User: My target is 3-hydroxyacyl-[acyl-carrier-protein] dehydratase from Bacillota, an enzyme of fatty acid synthesis.

Target sequence: MKKEEIYATLPHRYPMLFVDDIYEIDYGKHVRGVKNVSMNEPWVQGHFPEEPVFPGVLIIETMAQIGGFMFYSEEESKSLKAYLSKIDEVKFLRKVVPGEQLIVEADFISSFSKFAKVKCKGIVNGKAVAKAVVTYCFDEKINLEESK

Starting minibinder, 72 residues: GEAERLYRYKYYAMLWNIAVDQLRIGGIGEQKGTYDVAKIPPEKAEKYYDLFMEFLEKGADPKVLKELRKRQ

Computed backbone of the complex, before any changes:
Amino acid sequence: MKKEEIYATLPHRYPMLFVDDIYEIDYGKHVRGVKNVSMNEPWVQGHFPEEPVFPGVLIIETMAQIGGFMFYSEEESKSLKAYLSKIDEVKFLRKVVPGEQLIVEADFISSFSKFAKVKCKGIVNGKAVAKAVVTYCFDEKINLEESK
Amino acid sequence: GEAERLYRYKYYAMLWNIAVDQLRIGGIGEQKGTYDVAKIPPEKAEKYYDLFMEFLEKGADPKVLKELRKRQ
């Protein structure tokens, strides 16, 4: 996905934009993207001076940002405007360190009114590092194509 | 607008609660709570936002965390 499209889709900017690329979008169903974790990020100074570790809360934020691209329509070159309402079922399974690629896979669970629930998983070197359920809220009721 | 600004404060305040809970469980494990932006008290949102931003800059060691929580 072009960086111009990422910037147009998310309002986030440095130092809170964690989407390096979006590899796959299946509209309203699935998304896969990446955050490259590096030594020159702002959080490295304090987390932890002798042992840099990507803060777990930023793994969650990364999953939420990438997961939101599920609502981006490539055909229309635009996304539904969404904001995060709730996070549930947070699990931290492994540390993520500079030099690693955090792959995020997100899958649609369900929707009701203007809310959509999405299951997010962070993966490094083929192993799960974190999981969460993210609920997005939209300005209007959503009608996602149901593959029932 | 003012509603969008309040949402931003509440959202980062929610992230602060996730970060604090992770530190309390030792970094690895399940966090049983639900983290809901709507449950962030408006009067505390900016304070928690400020604490979260300092946490990102200054770090997560127990000494820094203790100082940050004193400001709550």
């Amino acid at each position: 996905m072009k960086k111009e499209e990422i910037y147009a889709t998310l309002p986030h900017r440095y130092p809170m934009l964690f989407v390096d690329d979006i590899y796959e979008i299946d509209y309203g169903k699935h998304v896969r993207g990446v955050k490259n974790v590096s030594m020159n990020e702002p959080w490295v100074q304090g987390h932890f001076p002798e042992e840099p570790v990507f803060p777990g809360v930023l793994i969650i934020e990364t999953m939420a940002q990438i997961g939101g691209f599920m609502f981006y329509s490539e055909e229309e070159s635009k996304s539904l405007k969404a904001y995060l309402s709730k996070i549930d079922e947070v699990k931290f399974l492994r540390k993520v360190v500079p030099g690693e690629q955090l792959i995020v896979e997100a899958d649609f669970i369900s929707s009701f009114s203007k809310f959509a629930k999405v299951k997010c998983k962070g993966i490094v070197n083929g192993k799960a590092v974190a999981k969460a359920v993210v609920t997005y809220c939209f300005d209007e009721k959503i009608n996602l194509e149901e593959s029932k | 607008g003012e509603a969008e600004r309040l949402y931003r404060y509440k959202y980062y305040a929610m992230l602060w609660n996730i970060a604090v809970d992770q530190l309390r469980i030792g970094g690895i494990g399940e966090q049983k709570g639900t983290y809901d932006v709507a449950k962030i008290p408006p009067e505390k949102a900016e304070k928690y936002y400020d604490l979260f931003m300092e946490f990102l800059e200054k770090g997560a060691d127990p000494k820094v965390l203790k100082e940050l929580r004193k400001r709550q």

What does the site look like?

Expert: It includes a target strand around Y83 to D88, the following loop through K95, a helix bearing V57 and E61, and a patch around G46, H47 and F48. Nothing here comes from an assay; structures and binding effects alike are a model's predictions. Each candidate is compared with the parent sequence, meaning the best design so far, and every swap is in the binder.

User: Give me a call on G59->L: keep, cut, or indifferent?

Expert: Cut; predicted binding worsens. This loop glycine only grazes the target, whereas leucine rests against target W43 and H47 and makes a backbone hydrogen bond to G46. However, binder A60 loses its own bond to that glycine, and binder F55 and L56 lose packing, suggesting that the bulk displaces its neighbors.

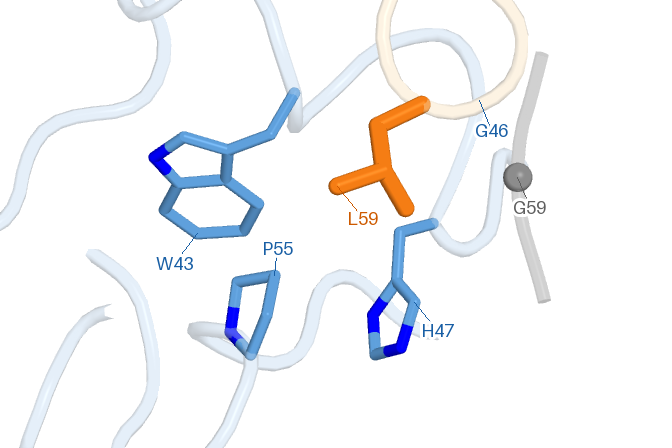
G59->L near target W43, G46 and H47, with the old side chain gray, the new one orange and target residues blue. Here and below, any dashes link polar atoms that lie close in one sampled model; the description keeps to bonds found in a majority of the models.

User: Does I28->L with E57->Q reduce the binder's affinity?

Expert: No, predicted affinity seems steady, and the parent sequence stays. In the binder's long loop, leucine covers target F92, L93 and R94 as the similarly sized isoleucine does. In helix 2, Q57 bonds to target Q45 through its backbone, without evident benefit.

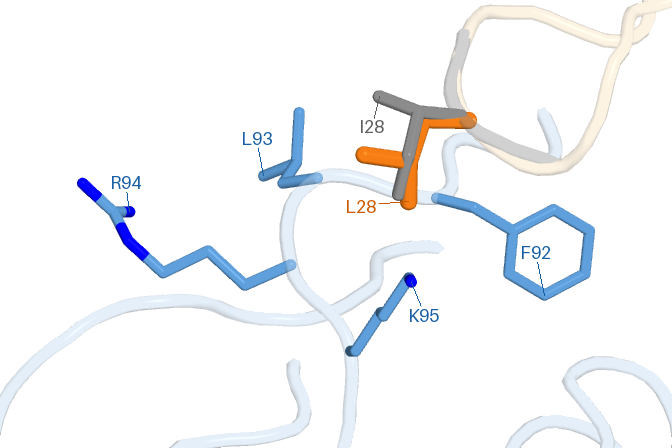
I28->L beside target F92, L93 and R94.

User: I'm deciding whether to order the candidate with Y11->W, V37->A and A60->R. Does it bind better or worse?

Expert: Worse; modelled binding drops. Binder W11 still hydrogen-bonds to target E61, and binder A37 retains the backbone bond to target S85. Arginine at loop position 60 gives up alanine's contacts with target G46 and F48. That could be the cost, though the swaps aren't separated.

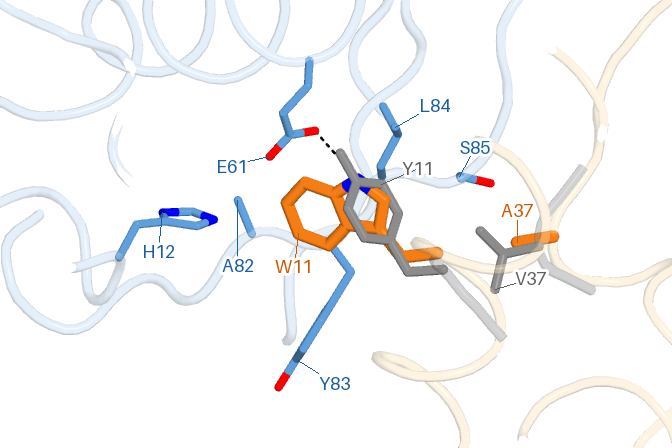
Y11->W and V37->A with target E61, Y83, L84 and S85.

User: Is G27->E expected to increase affinity?

Expert: Yes, an increase is expected, and this becomes the parent sequence. The loop glycine merely brushes target F92, while glutamate reaches target F48 and K95. The added surface probably helps, as may a negative charge near lysine.

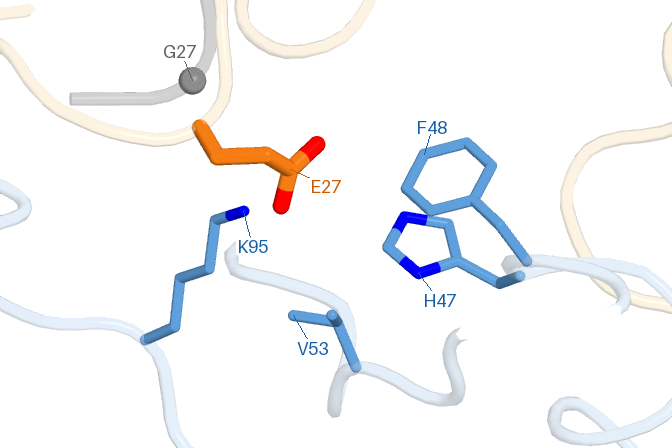
G27->E among target H47, F48, V53 and K95.

User: If Y11->K were the only difference from the parent sequence, would binding remain the same?

Expert: Yes, it is predicted to stay about the same, so the swap isn't adopted here. On helix 1, tyrosine's hydrogen bond to target E61 becomes a salt bridge, and contact with target L84 persists. The charge pair may simply offset the lost ring.

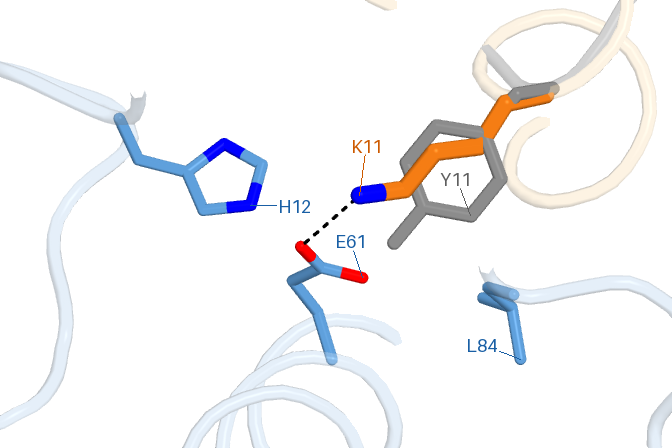
Y11->K near target H12, E61 and L84.

User: True or false: L15->Q, L56->R and A60->L together would boost affinity.

Expert: False; computed affinity goes down. Binder Q15 still meets target V57, but puts a polar group against a nonpolar one. Binder R56 trades target P15 and M16 for F18, and binder L60 loses alanine's packing on target H47 and F48. Any of these could contribute.

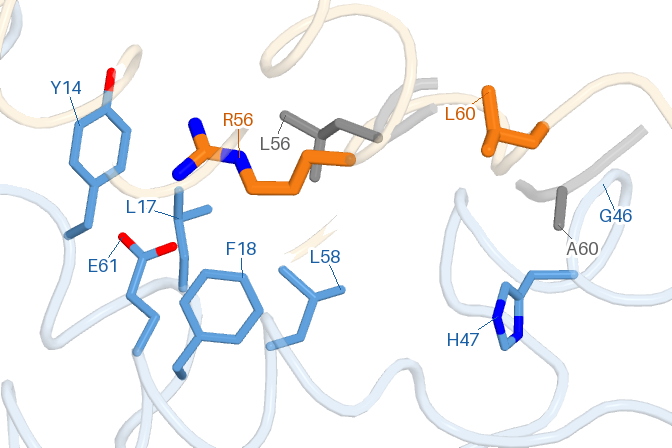
L56->R and A60->L with target F18, G46, H47 and L58.

User: Keep, cut, or indifferent on G29->I?

Expert: Cut; predicted binding worsens sharply. Isoleucine preserves the backbone bond to target F92 and adds packing there, but binder E27 loses target F48 and K95, and binder Q31 stops packing against target V90. The loop may need a shape that glycine adopts more easily.

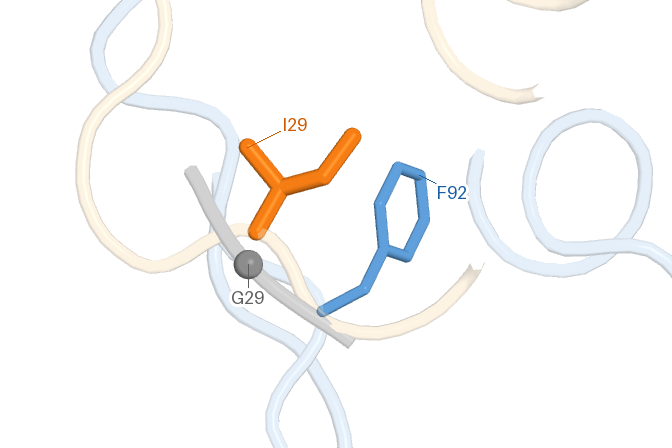
G29->I beside target F92.

User: Does I28->A reduce affinity?

Expert: Yes, modelled affinity seems to decrease. Isoleucine lies across target F92, L93 and R94, a surface alanine can hardly reach. Binder E27 gains a salt bridge to target K95, apparently too little to compensate, and binder Q22 loses its bond to target G56.

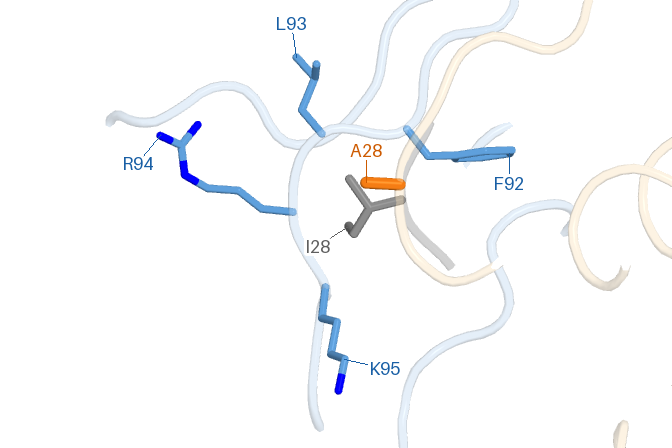
I28->A near target F92, L93, R94 and K95.

User: Before I order Q22->H with F55->L and K58->R, does that candidate bind better or worse?

Expert: Neither; the prediction is about the same, so the parent sequence stands. Binder H22 stays against target F92 but lacks glutamine's bond to target G56. In helix 2, L55 and R58 lose their predecessors' steady contacts. The contacts don't explain why these losses cost so little.

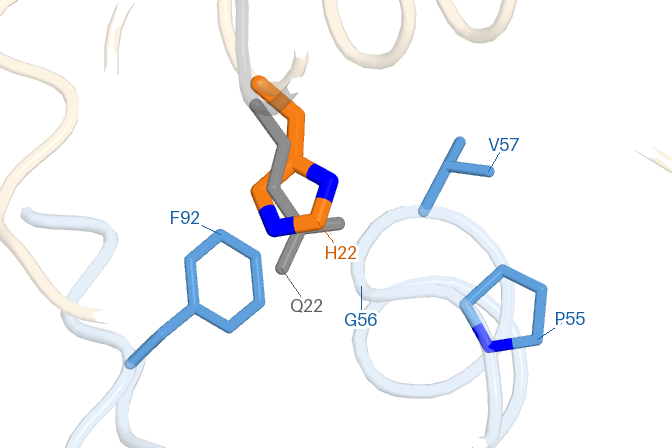
Q22->H with target P55, G56, V57 and F92.

User: Are T34->N, D36->T and L56->H together expected to increase affinity?

Expert: No; a large decrease is expected, and the binder cannot be placed reliably. In the parent sequence, T34 hydrogen-bonds to target D88, D36 lies against target K86, and L56 meets target P15, M16 and L58. Disturbing both the loop and helix 2 may be too much, but no single swap can be blamed.

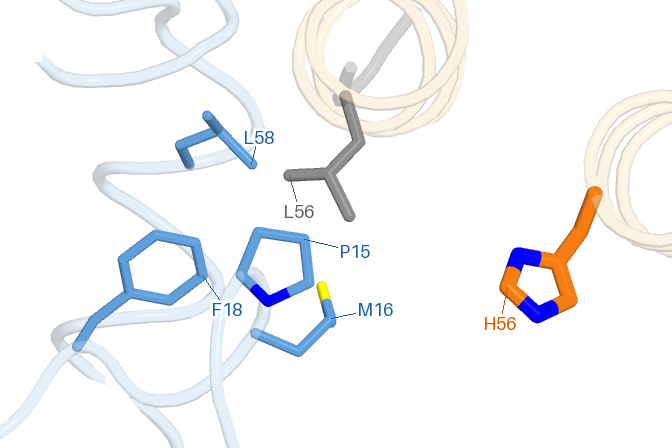
L56->H, laid onto the parent sequence's pose, near target P15, M16, F18 and L58.

User: With G29->Q as the only difference, would binding remain the same?

Expert: No, it is predicted to decrease. Like isoleucine, glutamine keeps the backbone bond to target F92 and adds packing, so the contacts offer no clear cause. Both a polar and a nonpolar replacement fare worse, which suggests that glycine's backbone freedom matters.

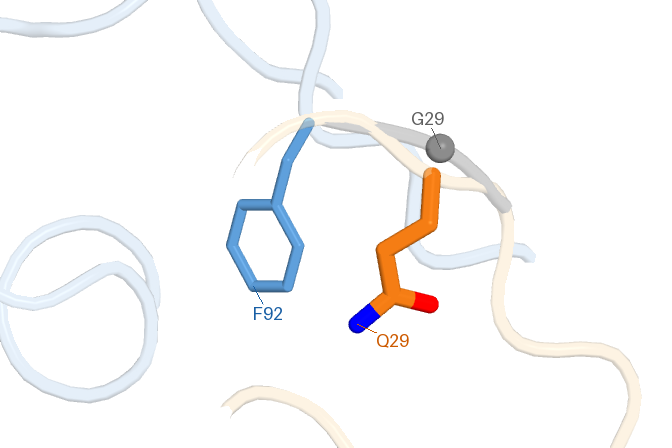
G29->Q beside target F92.

User: True or false: combining Y11->K, E30->Y and Q31->L would boost affinity.

Expert: True, predicted affinity goes up, making this the parent sequence. Binder K11 pairs with target E61 and hydrogen-bonds to target H12, while binder Y30 keeps the contact with target K91. Binder L31 retains glutamine's backbone bond to target V90 and its packing on V90 and F92. Leucine may suit that nonpolar pair better, and Y11->K alone is neutral, but the source of the gain isn't isolated.

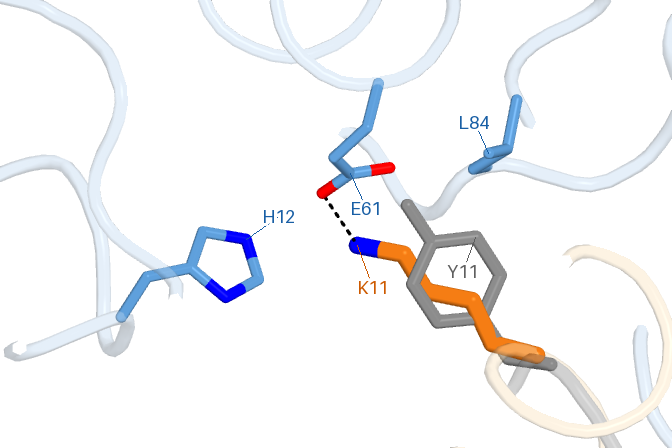
Y11->K with target H12, E61 and L84.

User: What's your call on Y7->M: keep, cut, or indifferent?

Expert: Cut; computed binding is far worse, with no trustworthy placement of the binder. This helix 1 tyrosine leans on target Y83 and hydrogen-bonds to the backbone of target L84. Methionine has neither ring nor hydroxyl, so it probably removes an anchor.

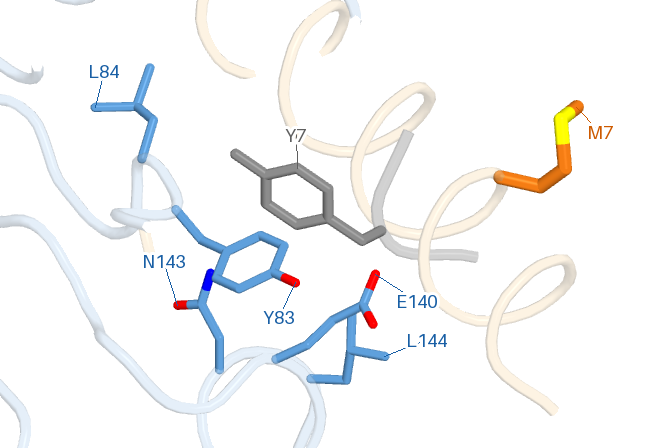
Y7->M, overlaid on the parent sequence's pose, near target Y83, L84 and L144.

User: Does Y30->E with Y49->A reduce affinity?

Expert: No, predicted affinity seems to increase, and both swaps enter the parent sequence. The restored glutamate touches target K91 as tyrosine does, perhaps with a better charge match. Position 49, in helix 2, has no lasting target contact either way, so the contacts leave the cause unsettled.

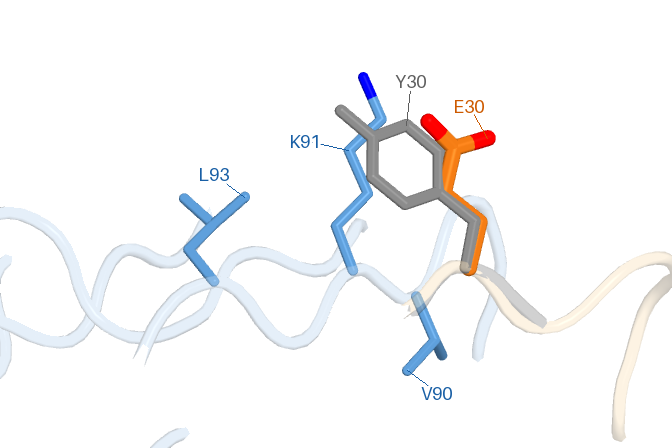
Y30->E near target V90, K91 and L93.

User: I'm considering ordering Y7->G with K10->V and G59->L. Better or worse than the parent sequence?

Expert: Much worse; modelled binding drops steeply. Position 7 loses its hold on target Y83 and L84, and position 10 its hydrogen bond to target S147. Binder L59 again meets target W43 and H47. The single swaps at 7 and 59 make both positions plausible contributors.

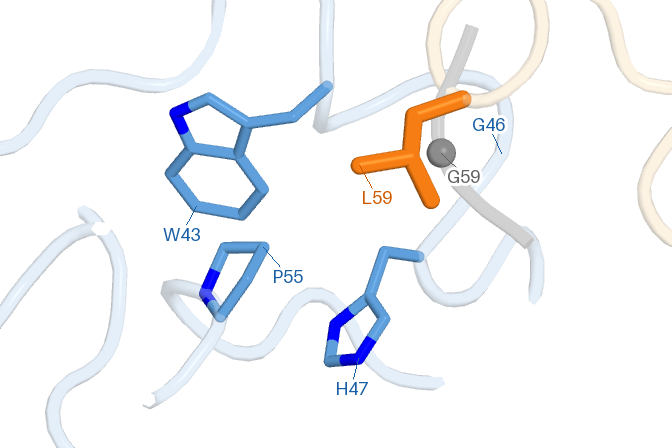
G59->L with target W43, G46, H47 and P55.

User: Is I40->V expected to increase affinity?

Expert: No; essentially no change is expected, and I40 stays. This loop isoleucine only skims target S147, and the shorter valine makes no consistent contact, so there seems little to lose.

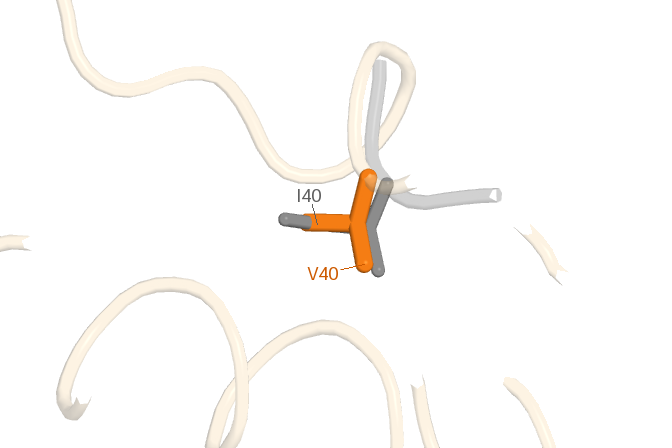
I40->V, with no target residue close enough to draw.

User: If K11->N, I18->R and E57->P were the only differences, would binding remain the same?

Expert: No, it is predicted to fall greatly, leaving no dependable bound arrangement. In the parent sequence, K11 pairs with target E61, I18 sits against target V57 and I87, and the E57 backbone bonds to target Q45. Losing a salt bridge, burying a charge and putting proline in a helix are all possible causes.

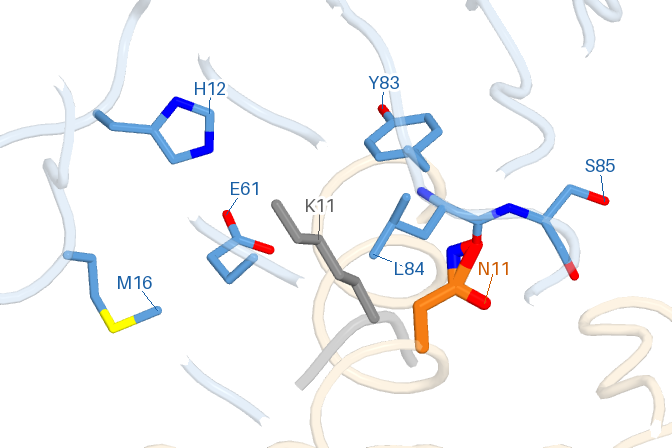
K11->N among target H12, M16, E61 and L84.

User: True or false: F55->W would boost affinity.

Expert: True, computed affinity rises, and the swap joins the parent sequence. In helix 2, phenylalanine contacts target H47, P55 and V57, while tryptophan keeps just V57. Elsewhere, binder E27 gains a hydrogen bond to target H47 and binder M53 meets target M16, so the benefit may be indirect.

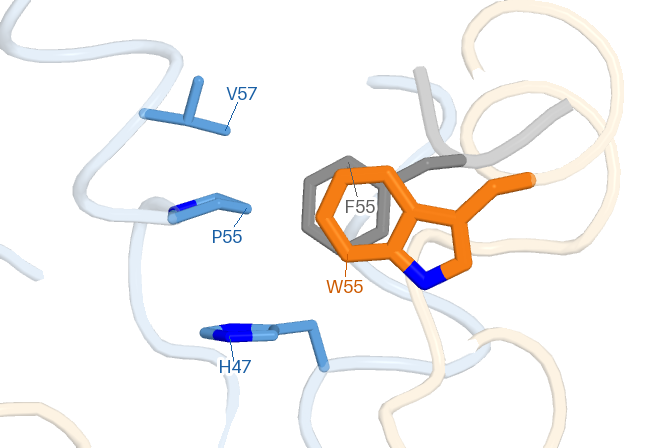
F55->W beside target H47, P55 and V57.

User: Give me a call on I28->Y with L56->Y: keep, cut, or indifferent?

Expert: Cut; predicted binding worsens. Binder Y56 turns leucine's glancing contacts into packing around target M16 and W43, and bonds to the backbone of target P15. But binder Y28 shifts from target F92 to K95, and binder E27 loses target H47 and K95. Disruption of the loop may outweigh the added packing.

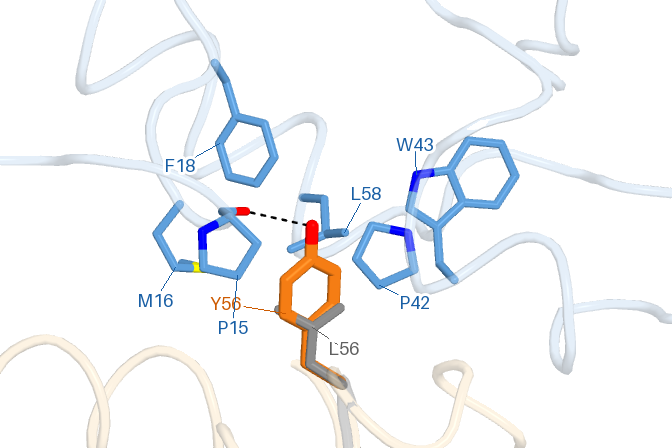
L56->Y among target P15, M16, P42, W43 and L58.

User: Which design ranks best overall?

Expert: The one carrying Y11->K, G27->E, Q31->L, Y49->A and F55->W. It is predicted to bind far better than the start, with a confidently modelled interface.

Its sequence: GEAERLYRYKKYAMLWNIAVDQLRIGEIGELKGTYDVAKIPPEKAEKYADLFMEWLEKGADPKVLKELRKRQ

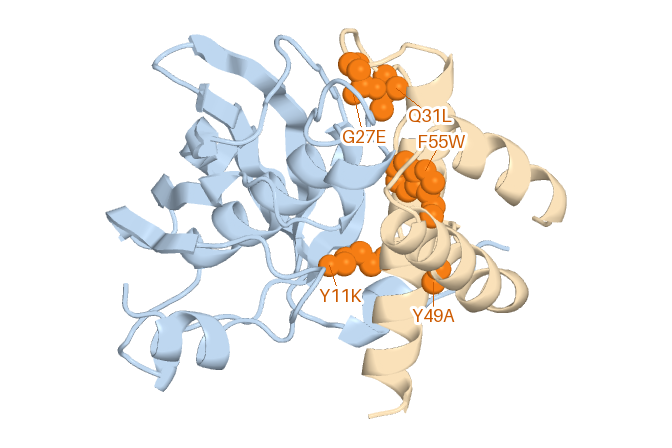
The final complex, with the target pale blue, the binder pale orange and side chains that differ from the start as orange spheres.

User: What does this target want from a binder?

Expert: On helix 1, the predictions favor tyrosine at 7 against target Y83 and L84, and a partner for target E61 at 11, either lysine or tyrosine. Nonpolar binder residues L15, I18 and A19 cover target V57.

In the long loop, binder positions 29, 31, 35 and 37 make backbone bonds to target F92, V90, I87 and S85. The favored residues are glutamate at 27, isoleucine or leucine at 28, and glycine at 29. On helix 2, tryptophan is favored at 55, beside target V57. Binder E30, L31 and A49 have support only from combined swaps.

The predictions argue against replacing binder Y7 or G29, shrinking I28 to alanine, or putting leucine at 59. Candidates altering binder L56 or A60 also fare worse, though always alongside other swaps. Added bulk is best judged by what happens to its neighbors, since new packing here often comes with lost contacts nearby.